Designing a minibinder for a bacterial DUF503 domain-containing protein

The target is a DUF503 domain-containing protein from bacteria: MIVAMACITLHLPENRSLKGKRSVLKSLIEKIRHRYNAAIAEVDDHDLWQQAKLGLALVSNDSQLLDAMITKIIRYIEDQHVAQVVDSQVELWHW

The starting minibinder has 65 residues: SRKDKAKEGVQAMISFFGRKDFNDIFADRIKITDPDEDASGIENKSLDEIADLFVRILDRLLELQ

All structures and binding effects described here are computed, not measured.

What does p.Phe17Tyr/p.Leu62Thr do to the starting design, our first parent? Computed binding goes down sharply. In the parent, Phe17 in helix 1 rests on target Met5 and Gly55, while Leu62 in helix 3 meets target Met1 and Val59 through Asn61. Both mutations add a hydroxyl, but the variant cannot be placed reliably on the target, so the cause stays open.

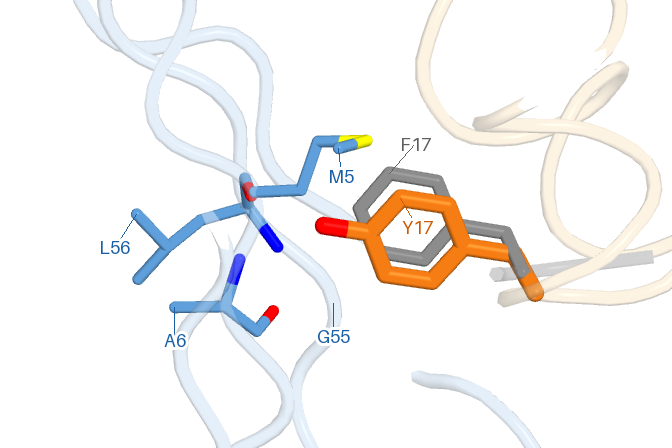
Binder p.Phe17Tyr is overlaid on the parent's pose, with the old side chain gray, the new one orange and target Met5, Ala6, Gly55 and Leu56 blue. These views use one predicted model apiece and draw its polar contacts as dashes; only those that persist from model to model count as bonds in the text.

How does p.Arg2Pro/p.Phe17Trp fare? It is a far poorer predicted binder, again without a dependable pose. Proline removes the helix 1 arginine that lies against target Trp95, and tryptophan enlarges the ring facing target Met5 and Gly55. Either could be responsible.

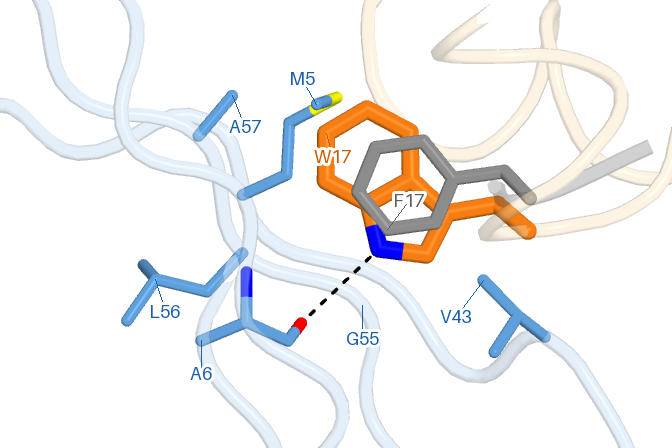
Binder p.Phe17Trp is shown with target Met5, Val43 and Gly55 through Ala57.

What about p.Lys5Leu/p.Ala12Ser, both in helix 1? Predicted binding is essentially unchanged. Leucine keeps lysine's contact with target Trp95, suggesting that a hydrocarbon chain suffices there. Binder Ser12 only grazes target Met5 and Trp93, whereas alanine sits against Trp93.

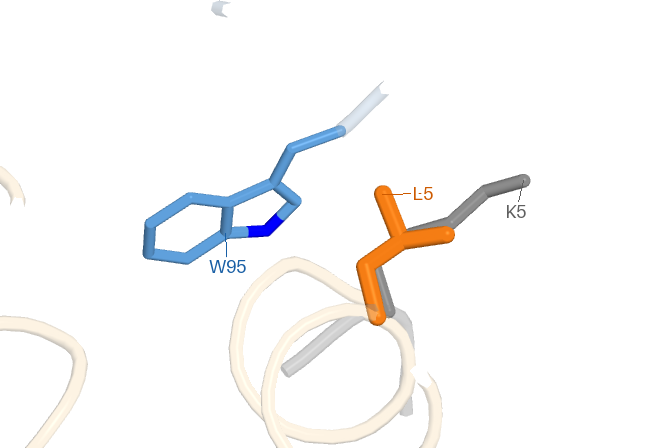
Binder p.Lys5Leu appears beside target Trp95.

Does p.Asp21Ala/p.Val55Ala make a difference? Computed binding stays about level. Binder Ala21 in helix 2 still reaches target Val43, and Ala55 in helix 3 still reaches target Trp95, so the larger side chains seem dispensable here. Binder Arg29 also gains a hydrogen bond to the target's Ala38 backbone and no longer sits close to its Arg33.

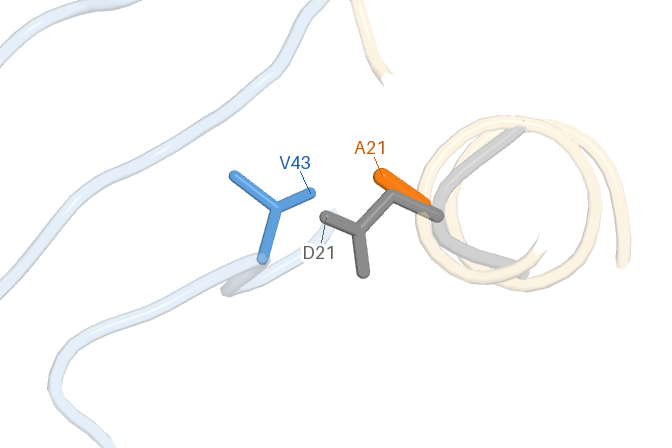
Binder p.Asp21Ala is shown with target Val43.

What happens with p.Asp21Ala/p.Arg29Leu? Predicted binding is greatly improved, and this variant becomes the parent. Binder Arg29 in helix 2 hydrogen-bonds to target Asn37 but lies near another positive charge, target Arg33. Leucine gives up that bond, keeps the contact with target Ala39 and adds Ala57, while binder Ala21 stays on target Val43. Less repulsion and a better hydrophobic fit are plausible reasons, though neither mutation is tested alone. The pose also shifts: binder Lys5 gains a hydrogen bond to the target's His94 backbone, and binder Ile25 loses its backbone bond to target Ile40.

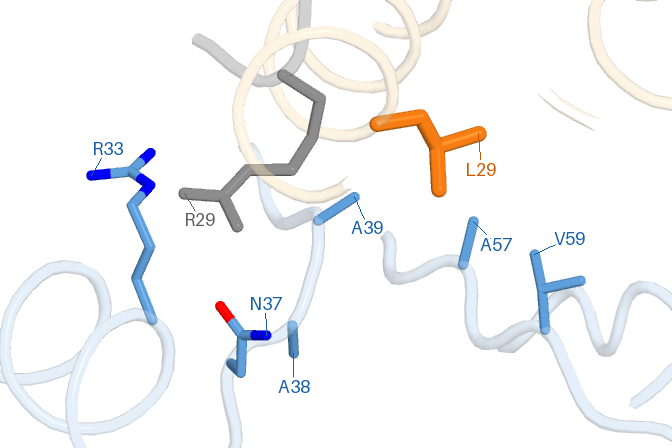
Binder p.Arg29Leu is shown among target Arg33, Asn37, Ala39 and Ala57.

How does the new parent respond to p.Leu58Ile/p.Leu62Lys in helix 3? Predicted binding holds steady. Binder Ile58 keeps target Trp95 and adds Met1, while Lys62 touches target Met1 as leucine does. Lysine's long carbon stem may stand in for the hydrophobic side chain.

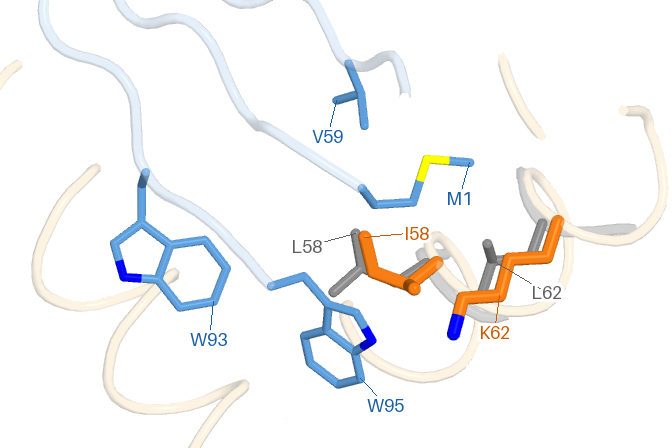
Binder p.Leu58Ile/p.Leu62Lys appears with target Met1, Val59, Trp93 and Trp95.

What comes of p.Arg2Ile/p.Val55Leu? The pair is predicted to impair binding. Binder position 2 still leans on target Trp95, and position 55 still only skims it. The hydrogen bond from binder Lys5 to target His94 disappears, but the contacts offer no firm explanation.

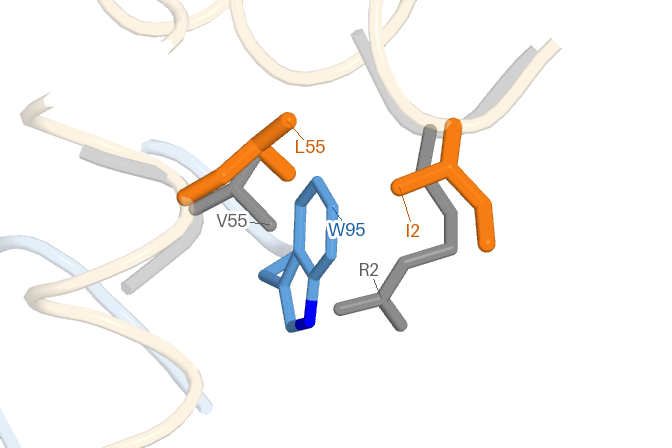
Binder p.Arg2Ile/p.Val55Leu is drawn with target Trp95.

How does p.Phe17Tyr/p.Ala21Val compare? Computed binding is much the same. Binder Tyr17 keeps target Met5, Gly55 and Leu56, loses Ala57 and hydrogen-bonds to the Leu56 backbone. Binder Val21 remains on target Val43. Tyrosine evidently can fit, so the first variant's drop may reflect its Thr62 or its different parent.

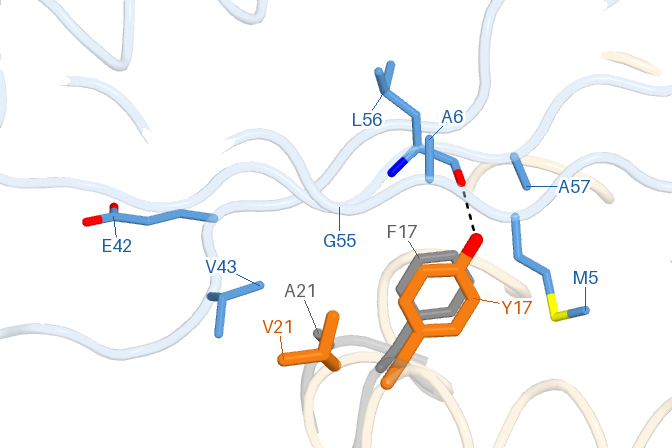
Binder p.Phe17Tyr/p.Ala21Val is shown with target Met5, Val43 and Gly55 through Ala57.

What is the effect of p.Ala6Met/p.Phe17Ala in helix 1? Predicted binding is greatly reduced. Binder Phe17 covers target Met5 and Gly55 through Ala57, whereas alanine merely brushes Met5 and Cys7. Binder Met6 makes fuller contact with target Trp95. Glycine leaves room on a strand for a large ring, so removing that ring may leave a hollow, although the two mutations are not separated.

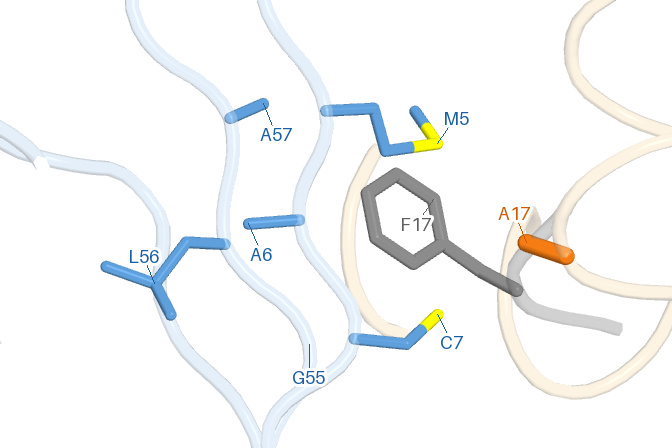
Binder p.Phe17Ala appears with target Met5, Cys7 and Gly55 through Ala57.

And p.Glu8Asp/p.Phe16Ile, in the same helix? This is about as good a predicted binder as the parent. Binder Ile16 keeps target Met5 and Glu91 but gives up Ala6, Cys7 and Gln89. Its neighbor Phe17 picks up target Cys7, perhaps compensating. Binder position 8 stays at the fringe of target Trp93.

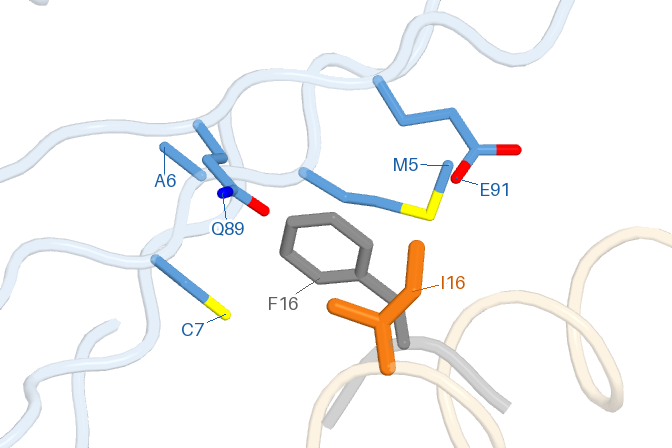
Binder p.Phe16Ile is shown with target Met5, Ala6, Cys7, Gln89 and Glu91.

Where does p.Ala21Arg/p.Phe54Arg lead? Computed binding falls steeply, and no reliable pose emerges. In the parent, Ala21 meets target Val43, and Phe54 in helix 3 lies against target Val3 and Trp93. A long, charged side chain could be costly at either hydrophobic spot.

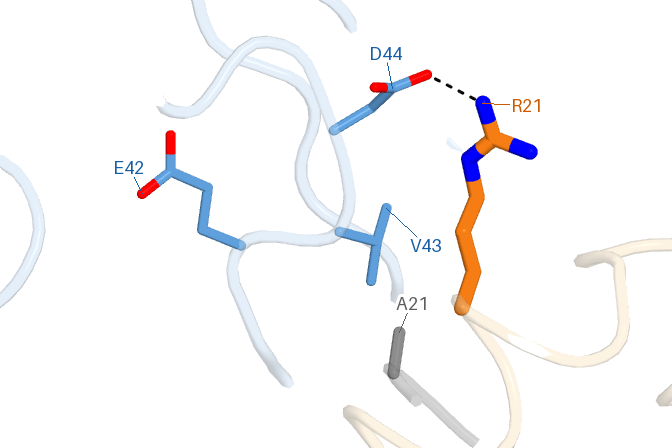
Binder p.Ala21Arg is drawn with target Glu42, Val43 and Asp44.

Does p.Glu8Ser/p.Ile32Leu change anything? Predicted binding hardly moves. In helix 2, binder Leu32 covers target Asn37 through Ala39 just as isoleucine does, and binder position 8 remains marginal. Binder Lys5 loses its bond to target His94, which suggests that this bond is not essential.

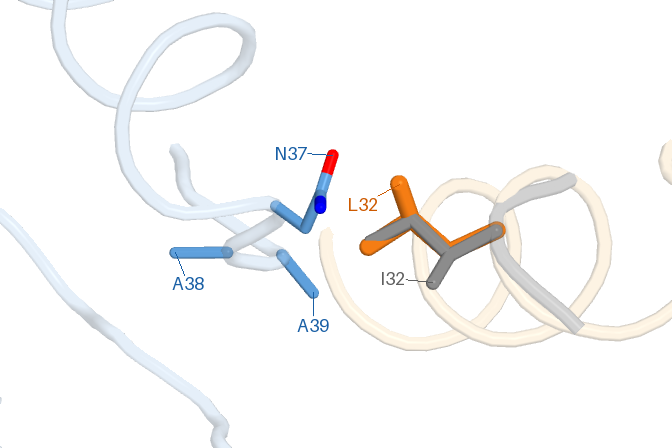
Binder p.Ile32Leu appears beside target Asn37, Ala38 and Ala39.

What does p.Lys5Leu/p.Phe16Tyr do? It leaves computed binding roughly unchanged. Binder Leu5 retains target Trp93 and Trp95 without the His94 bond. Binder Tyr16 keeps most of the ring's contacts and hydrogen-bonds to the target backbone at Met5, Cys7 and Gln89. Those bonds may only repay the cost of taking a hydroxyl out of water.

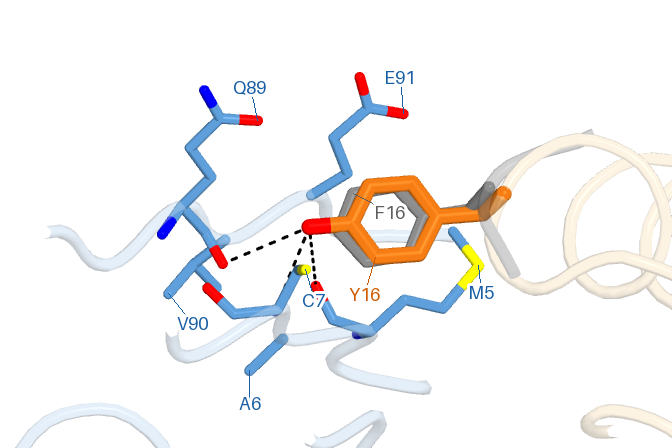
Binder p.Phe16Tyr is shown with target Met5, Cys7, Gln89 and Glu91.

How about p.Lys5Gln/p.Leu61Phe? The variant is a comparable predicted binder. Glutamine also keeps both target tryptophans while dropping the His94 bond. In helix 3, binder Phe61 adds target Met1 to the existing Val59 contact, with no evident net benefit.

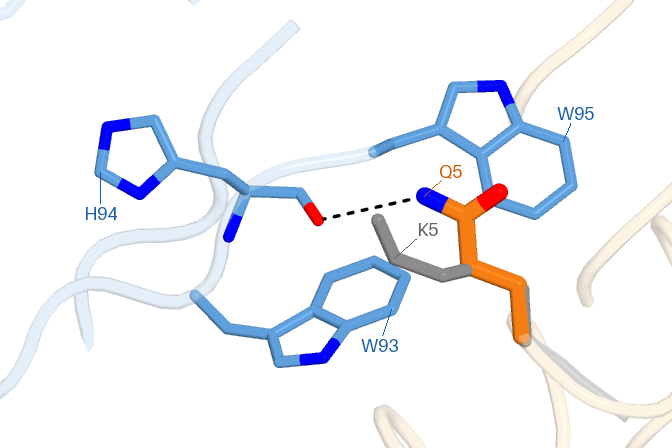
Binder p.Lys5Gln is drawn with target Trp93, His94 and Trp95.

What follows from p.Ala6Val/p.Ala21Tyr? Computed binding goes down. Binder Tyr21 reaches target His46 as well as Val43, and Val6, like alanine, scarcely meets target Trp95. Meanwhile, binder Arg2 loses target Trp95, and binder Lys5 loses target Trp93 and His94. Loosening at the start of helix 1 may outweigh the contacts gained elsewhere.

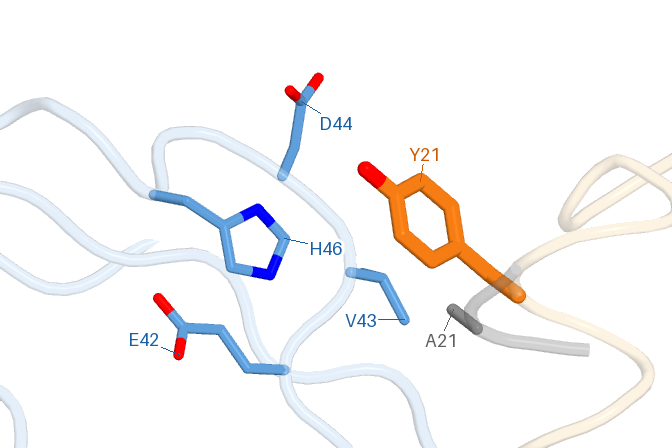
Binder p.Ala21Tyr appears with target Glu42, Val43, Asp44 and His46.

How does p.Asp34Leu/p.Leu62Glu fare? It is predicted to improve binding, and both mutations pass into the new parent. Binder position 34, in a loop, has no lasting contact with the target before or after, and Glu62 touches target Met1 as leucine does. The contacts do not explain the gain.

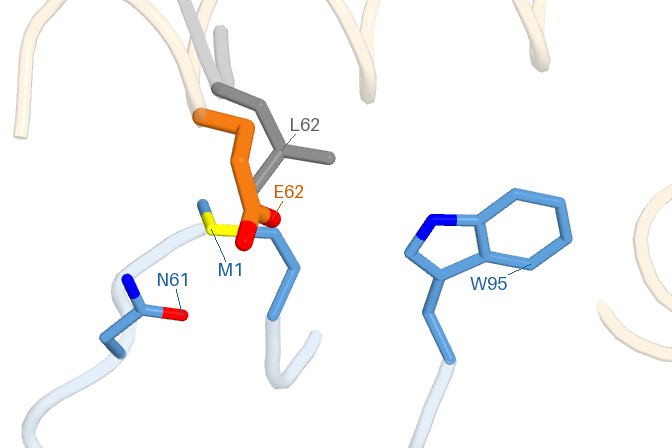
Binder p.Leu62Glu is shown with target Met1, Asn61 and Trp95.

What happens with p.Val55Ile/p.Leu61Ala in helix 3? Computed binding goes up, making this variant the parent. Binder Ile55 settles against target Trp95, which valine only skims, while Ala61 largely withdraws from target Met1 and Val59. Binder Leu29 also regains contact with target Ala57. Adding bulk at one spot and trimming it at another may seat the helix better, but the effect of each is unknown.

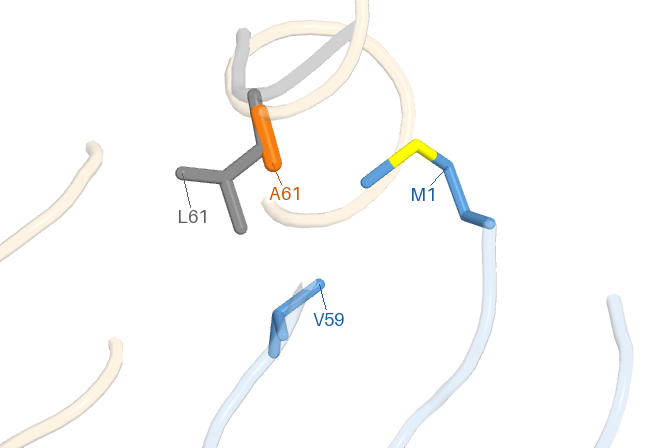
Binder p.Leu61Ala is drawn with target Met1 and Val59.

What is the result of p.Phe16Arg/p.Ile32Trp? Predicted binding is reduced. Binder Arg16 trades the ring's broad contact for a salt bridge with target Glu91, and Trp32 keeps target Asn37 but loses Ala38 and Ala39. Binder Phe17 also slips off target Leu56 and Ala57 toward Cys7. The salt bridge apparently cannot make up for the lost packing.

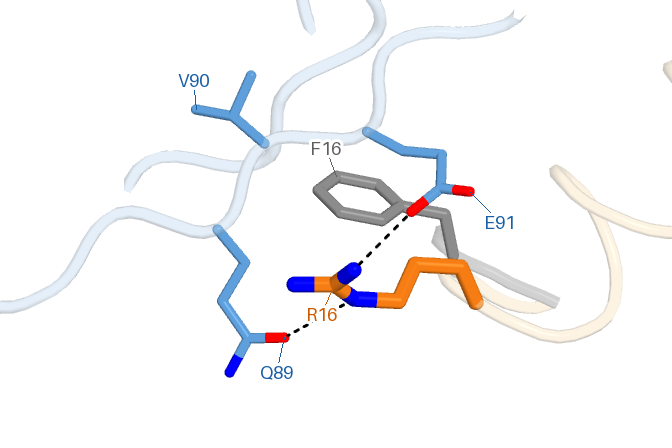
Binder p.Phe16Arg is shown with target Gln89, Val90 and Glu91, with the parent overlaid on the variant's pose.

The best design overall carries p.Asp21Ala/p.Arg29Leu/p.Asp34Leu/p.Val55Ile/p.Leu61Ala/p.Leu62Glu. It is a far better predicted binder than the start, with a confidently modelled interface. Its sequence is: SRKDKAKEGVQAMISFFGRKAFNDIFADLIKITLPDEDASGIENKSLDEIADLFIRILDRAEELQ

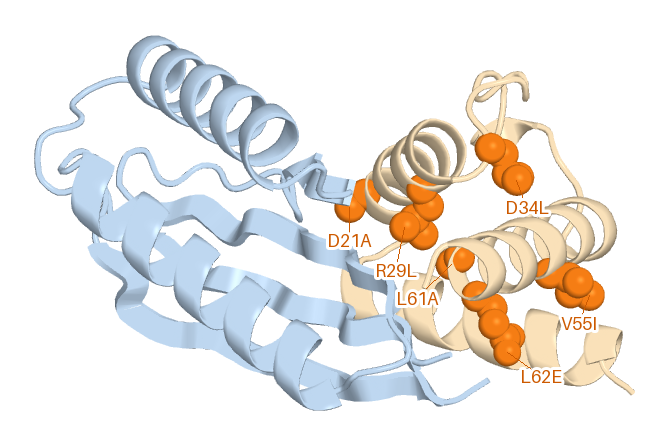
The final complex shows the target in pale blue and the binder in pale orange, with side chains that differ from the start as orange spheres.

For this target, the predictions favor hydrophobic coverage of its strands. In binder helix 1, Met13, Phe16 and Phe17 gather around target Met5. Position 17 appears to need a phenylalanine or tyrosine ring over target Gly55 and Leu56, while position 16 accepts phenylalanine, tyrosine or isoleucine. Binder position 5 can meet target Trp93 and Trp95 with lysine, leucine or glutamine.

In helix 2, the favored binder has aliphatic residues at 25, 29 and 32 around target Ala39, a small residue at 21 against target Val43, and Asp28 paired with target Arg33. In helix 3, it places Phe54 on target Val3 and Trp93, and Ile55 and Leu58 on target Trp95. Binder position 61 can be small, and 62 tolerates either charge.

The predictions argue against a positive charge near target Arg33, alanine or tryptophan at binder position 17, bulky residues at 21 or 32, and arginine in place of the rings at 16 or 54. Each of these cautions is an inference from paired mutations. Extra hydrogen bonds bring no evident gain in computed binding, so preserving the hydrophobic fit comes first.